Researcher: The target is the probable GTP-binding protein EngB from Chlorobiales: MNITTADFFCSYSSLNGLPSDGRPEIVFVGRSNVGKSSLLNSLCARKGLAKTSSTPGKTRLINYFIINDNLYFVDLPGYGYAKVGQGERESWGKLLTGYIQKRGEIALVVLLVDSRHPGMASDLEMMEFLDYCGRPFGIVLTKWDKLKQAEKSKASRTIESCAPNARFIVNYSSLSGSGRDRLLASIDTFTQ

The starting minibinder is: DAAEILRRALRIYRRVRRSGGDSEDREEALAFAKSIFEVVLDDIDDPELVKEIEKELEEEIKKN

Predicted complex (target, then binder):
């Protein structure tokens, strides 16, 4: 897959009014601060397309980006930022689970996992939920550039053990762009 | 099978509760597990089974 155009399309605060134009959706999900916005910008070769923020906002949005005028990259709200109330945490969970369960246009879910913390409980729950909903998913080990060689080997073994149903595992560095072509090739197999 | 799906969800919940890991990840995983339970329960067409499952979940939460 070559990305020739990538633009912001729309943001949604609920499941109402999502696009109904038949374009497939590649969904990006992961814990807050896993590097999802940086990965989206790196993957699309666009500075500032997806906003990078370490501060949780009051409003959690599903962000749509139109890619090559023929598919969407969908940025789901990050799960797992701890310093919010229980009600906000439940609202985030309902939006994520509702989208994943109900959205027929999903062609692939790309689950971002921080390579320094493979096997976190919330990531394992997301994998179980994706399997329950019958969603094909692949794993991206983010921040790969931050690991030493021994840590890389350990992270790979851990994620392979934890994610037997993942369609692919790609090691990614948004800093260097390492893994970009491999991830795009893997995504392309689900858009045909 | 709804019973199989419930047991998988309860296994995740128990694993998270037993975990001695990061307290932030634990709190989030428990909240996300609750959202997953709600989705699974909505798929079950048997109101008596739903009531039974909700009881089991509340008992697991109360065990701390």
């Amino acid at each position: 897959m070559n990305i020739t155009t990538a633009d912001f399309f729309c943001s949604y605060s609920s499941l109402n009014g999502l696009p109904s134009d038949g374009r497939p959706e590649i969904v990006f999900v992961g814990r807050s601060n896993v590097g999802k916005s940086s990965l989206l910008n790196s993957l699309c070769a666009r500075k500032g397309l997806a906003k990078t923020s370490s501060t949780p906002g009051k409003t959690r949005l599903i962000n749509y980006f139109i890619i090559n005028d023929n598919l969407y990259f969908v940025d789901l709200p990050g799960y797992g930022y701890a310093k919010v109330g229980q009600g906000e945490r439940e609202s985030w969970g309902k939006l994520l689970t509702g989208y994943i369960q109900k959205r027929g246009e999903i062609a692939l879910v790309v689950l971002l996992v921080d390579s320094r913390h493979p096997g976190m409980a919330s990531d394992l729950e997301m994998m179980e939920f994706l399997d329950y909903c019958g969603r094909p998913f692949g794993i991206v080990l983010t921040k790969w550039d931050k690991l030493k060689q021994a840590e890389k080997s350990k992270a790979s073994r851990t994620i392979e053990s934890c994610a037997p149903n993942a369609r692919f595992i790609v090691n990614y560095s948004s800093l260097s762009g390492s893994g970009r072509d491999r991830l795009l090739a893997s995504i392309d197999t689900f858009t045909q | 099978d709804a019973a199989e799906i419930l047991r998988r969800a309860l296994r995740i919940y128990r694993r998270v509760r037993r975990s001695g890991g990061d307290s932030e990840d634990r709190e989030e995983a428990l909240a996300f597990a609750k959202s997953i339970f709600e989705v699974v329960l909505d798929d079950i067409d048997d109101p008596e089974l739903v009531k039974e499952i909700e009881k089991e979940l509340e008992e697991e939460i109360k065990k701390n």

Modeller: The structures and binding effects discussed here, however believable, are computed rather than measured.

Researcher: What does A9L do in the binder's first helix?

Modeller: It ranks far higher and becomes the incumbent. Ala9 has no steady contact, whereas leucine reaches the target's Glu125. The longer hydrophobic side chain probably fills a gap, though neighbouring contacts also shift.

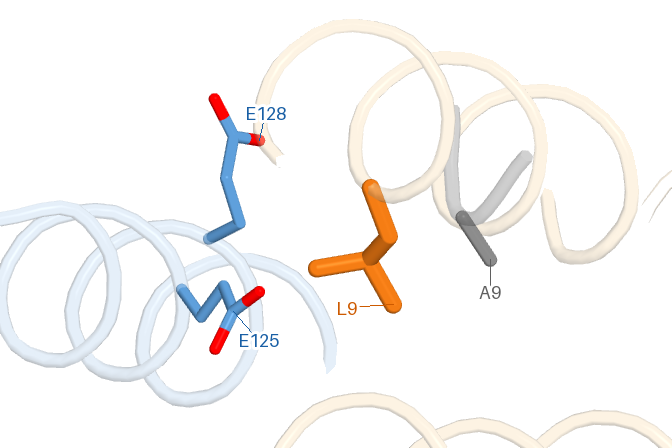
A9L near target Glu125 and Glu128, with the old side chain gray, the new one orange and target residues blue. Here and below, any dashes link polar atoms that lie close in one sampled model; the text goes by what most predictions agree on, which may be fewer bonds.

Researcher: And D1S, at the binder's amino terminus?

Modeller: The ranking is essentially unchanged, so Asp1 stays. Either residue only grazes the target's Tyr132, suggesting that this position contributes little.

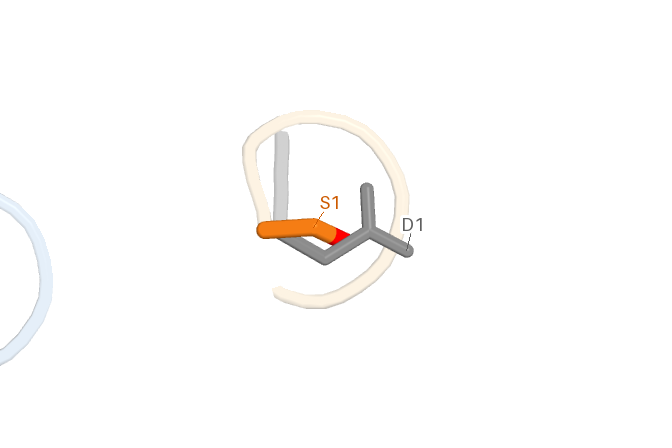
D1S, with no target residue close enough to draw.

Researcher: What about E28H, in the second helix?

Modeller: The modelled interaction gets weaker. The binder's Glu28 forms a salt bridge with target Arg31 and a hydrogen bond with Ser122. Histidine gives up both, and its hydrogen bond to the target's Gly80 backbone apparently cannot compensate.

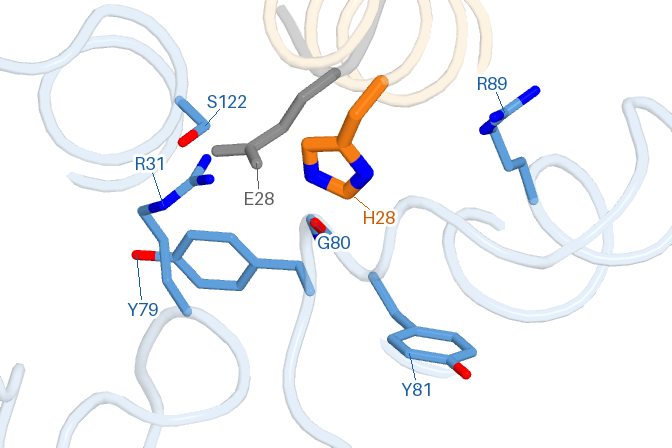
E28H with target Arg31, Gly80 and Ser122.

Researcher: How does I12W fare in the first helix?

Modeller: It ranks far lower. Ile12 nestles against the target's Ala121, Leu124 and Glu125, while tryptophan keeps only Leu124. The binder's Ile5, Arg8 and Leu9 lose packing too, so the bulky ring may disturb how the whole helix sits.

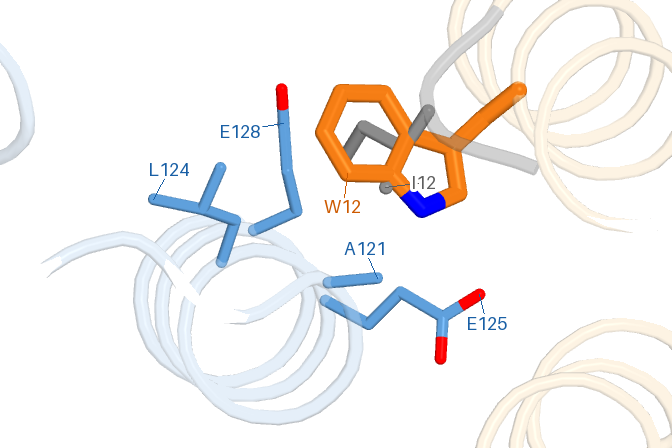
I12W beside target Ala121, Leu124, Glu125 and Glu128.

Researcher: What comes of A29G in the second helix?

Modeller: This step ranks lower. Ala29 brushes the target's Ala121 and Glu125, and glycine only the latter. Such faint contacts explain little; glycine's flexibility may make the helix less stable.

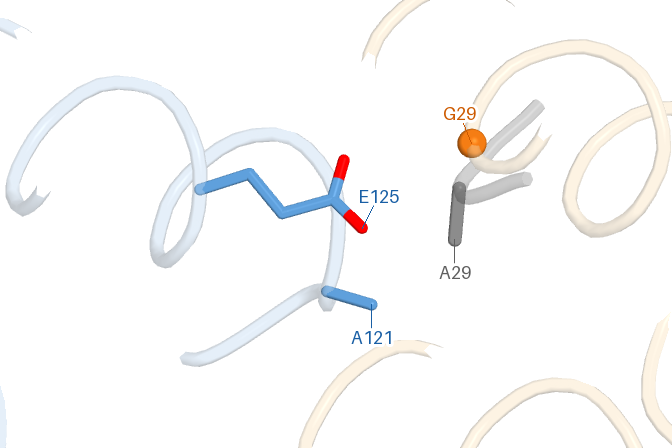
A29G near target Ala121 and Glu125.

Researcher: And A2V, at the start of the first helix?

Modeller: The modelled interaction gets much weaker. Ala2 rests against the target's Tyr132, which valine hardly meets, and the binder's Ile5, Leu9 and Glu28 each lose some packing. A branched side chain may fit this spot poorly.

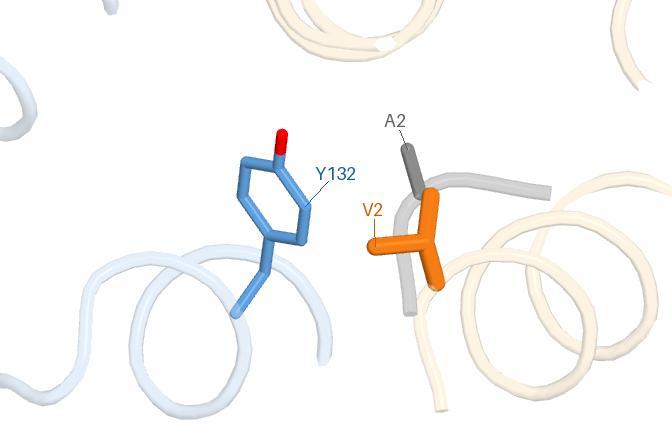
A2V beside target Tyr132.

Researcher: What happens with D25E in the second helix?

Modeller: It ranks higher, and the incumbent now carries A9L and D25E. Aspartate's salt bridge with target Arg31 gives way to glutamate lying against Met120, while the binder's Leu9 gains contact with target Glu128. The charge is the same, so the extra reach is probably what helps.

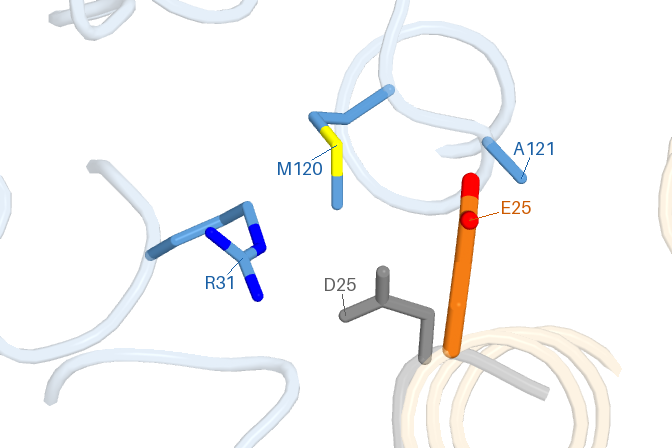
D25E with target Arg31, Met120 and Ala121.

Researcher: What about F32N, midway along that helix?

Modeller: That weakens the modelled interaction. Phe32 sits among the target's Tyr79, Leu96, Ser122, Glu125 and Met126. Asparagine offers only a hydrogen bond to the backbone of that serine, probably leaving a partly hydrophobic pocket underfilled.

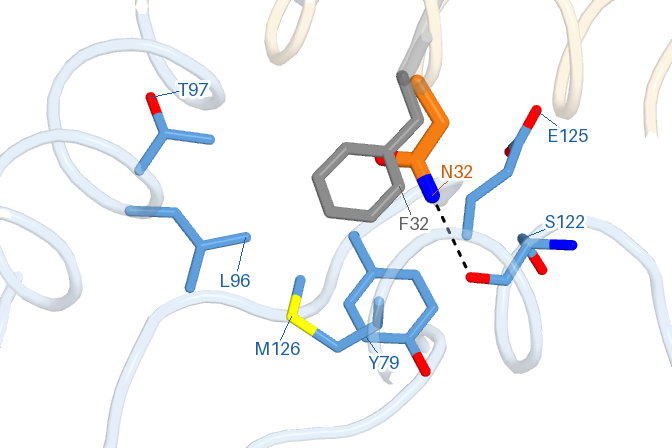
F32N among target Tyr79, Leu96, Ser122, Glu125 and Met126.

Researcher: How does E28Y compare with the incumbent?

Modeller: It ranks lower. Tyrosine spreads across the target's Tyr79, Gly80, Val84, Arg89 and Trp92, but forfeits glutamate's bonds to Arg31 and Ser122. Broader packing seems to be worth less here than those polar partners.

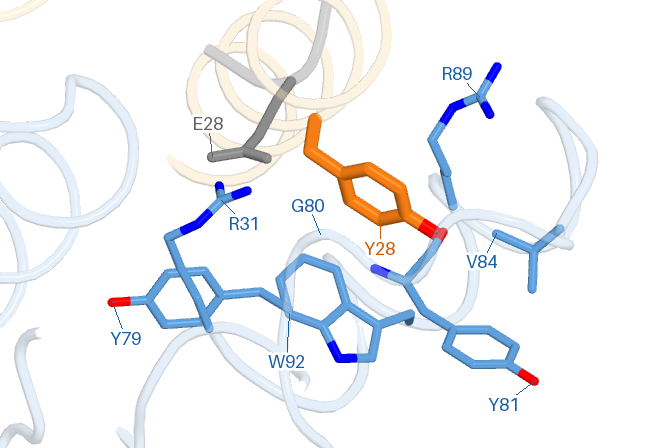
E28Y with target Arg31, Tyr79, Gly80, Val84, Arg89 and Trp92.

Researcher: And E28K?

Modeller: The modelled interaction gets weaker. Lysine lies along the target's loop from Gly80 to Ala82, but brings a positive charge near Arg31, likely turning attraction into repulsion.

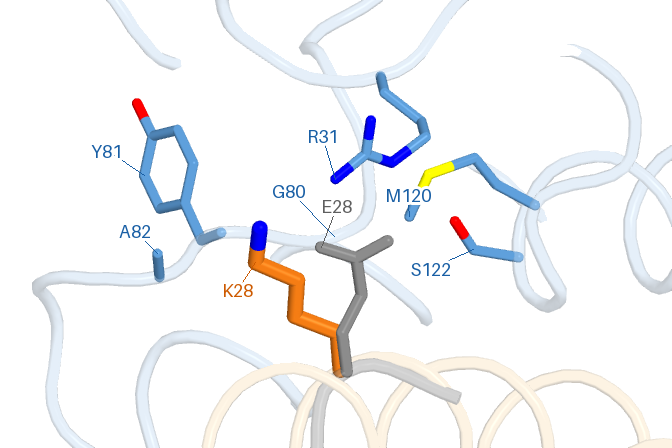
E28K near target Arg31, Gly80, Tyr81 and Ala82.

Researcher: What does S35H do, further along the second helix?

Modeller: This substitution ranks lower. Ser35 sits against the target's Gly93. Histidine adds contact with target Lys94 and hydrogen bonds to Thr97 and the Gly93 backbone, but the binder's Glu28 loses its hydrogen bond to target Ser122. Accommodating the ring may cost more than the new contacts return.

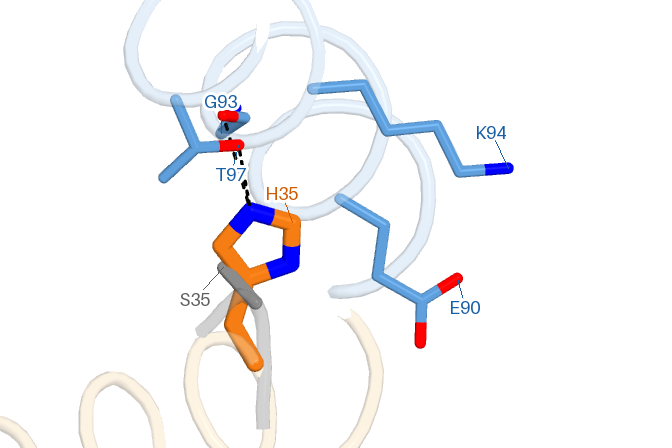
S35H beside target Gly93, Lys94 and Thr97.

Researcher: What is the outcome of E28R?

Modeller: It ranks lower than the incumbent. Arginine hydrogen-bonds to the target's Gly80 backbone but, like lysine, replaces the salt bridge to Arg31 with a pairing of like charges. The binder's Phe32 also loses touch with target Ser122.

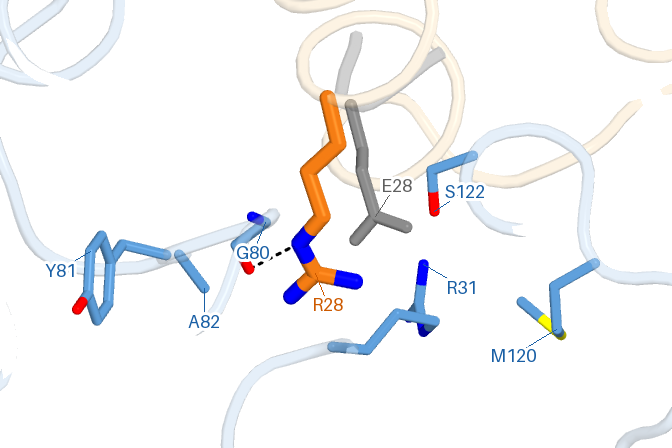
E28R with target Arg31, Gly80, Ala82 and Ser122.

Researcher: And I5W, in the first helix?

Modeller: The modelled interaction becomes far weaker. Ile5 contacts the target's Glu128 and Tyr132; tryptophan keeps both, adds Phe129 and hydrogen-bonds to the Glu128 backbone. These contacts do not explain the drop.

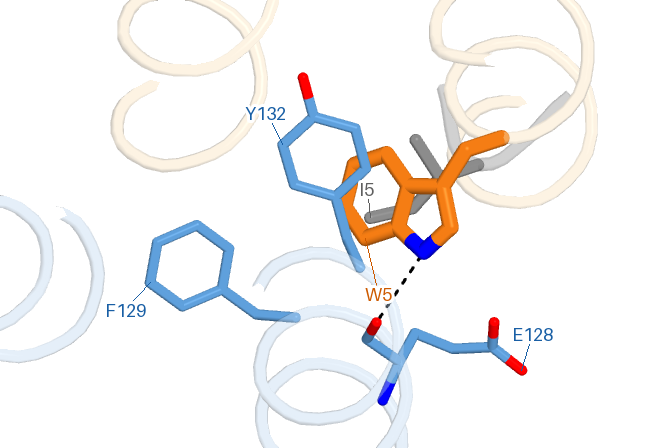
I5W beside target Glu128, Phe129 and Tyr132.

Researcher: How about A33S, in the second helix?

Modeller: The design ranks far lower. Ala33 just skims the target's Glu125, and serine forms a hydrogen bond to it, so the contacts give no clear cause. Perhaps a hydroxyl is costly to bury here, or serine supports the helix less well.

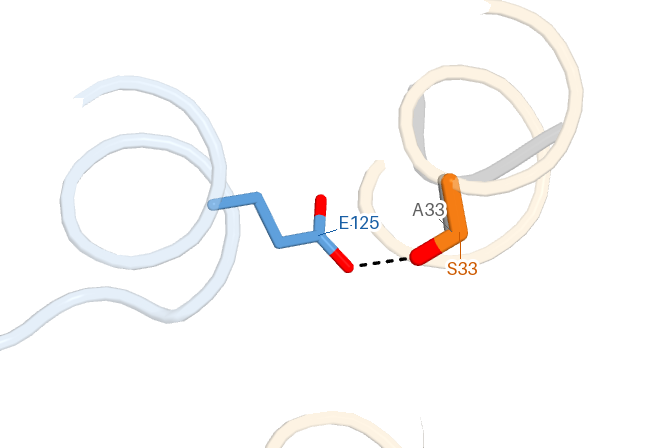
A33S near target Glu125.

Researcher: What does I5F do?

Modeller: The modelled interaction gets stronger, and I5F joins the incumbent. Phenylalanine retains isoleucine's contacts with target Glu128 and Tyr132 and adds Phe129. Elsewhere some packing is lost, while the binder's Glu25, Phe32 and Glu38 gain contacts with target Ala121, Thr97 and Lys94, respectively. Tryptophan reaches the same residues as phenylalanine, so the smaller, wholly nonpolar ring presumably fits them better.

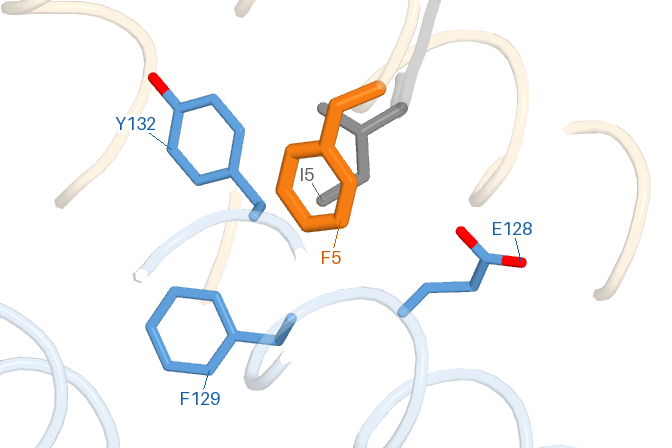
I5F beside target Glu128, Phe129 and Tyr132.

Researcher: And E28R, with Phe5 now in the binder?

Modeller: It ranks lower here too. Arginine touches the target's Gly80 and Tyr81 but again sets a positive charge beside Arg31, without glutamate's bond to Ser122. The backbone of binder Val39 also loses its hydrogen bond to target Gln101.

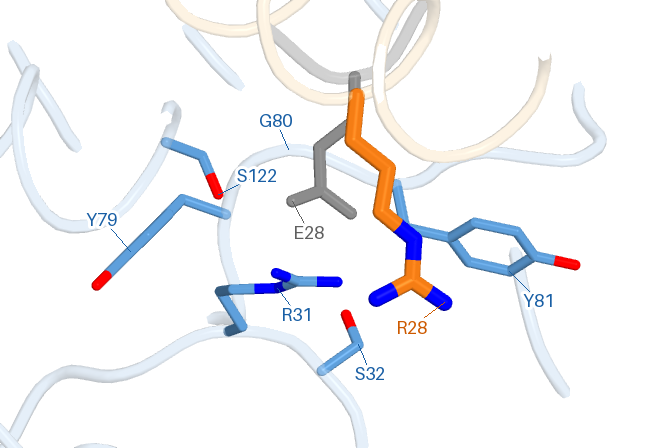
E28R with target Arg31, Gly80, Tyr81 and Ser122.

Researcher: Which design is best overall?

Modeller: The one combining A9L, D25E and I5F, which ranks far higher than the start and has a confidently predicted interface: DAAEFLRRLLRIYRRVRRSGGDSEEREEALAFAKSIFEVVLDDIDDPELVKEIEKELEEEIKKN

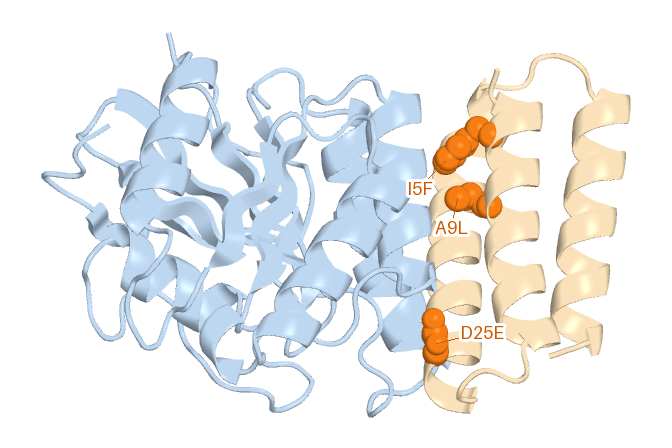
The final complex, with the target pale blue, the binder pale orange and the side chains changed by I5F, A9L and D25E as orange spheres.

Researcher: So what does this target want from a binder?

Modeller: On the binder's first helix, the predictions favor hydrophobic side chains of well-matched size facing the target's helix from Ala121 to Tyr132. That means a small Ala2, an aromatic Phe5, and aliphatic Leu9 and Ile12.

On the second helix, they favor Phe32 in its pocket, Glu25 reaching target Met120, and a negatively charged Glu28 paired with target Arg31 and Ser122. Every replacement tried for Glu28 loses those polar bonds and ranks lower. The binder's Arg8, Lys34 and Glu38 also form salt bridges with target Glu128, Glu90 and Lys94, respectively, though no step tests them.

The predictions disfavor tryptophan at binder positions 5 and 12, valine at 2, positive or aromatic side chains at 28, asparagine at 32 and histidine at 35. They also prefer alanine to glycine at 29 and to serine at 33. An extra hydrogen bond alone is a poor guide: the favored substitutions add packing while preserving the salt bridge from binder Glu28 to target Arg31.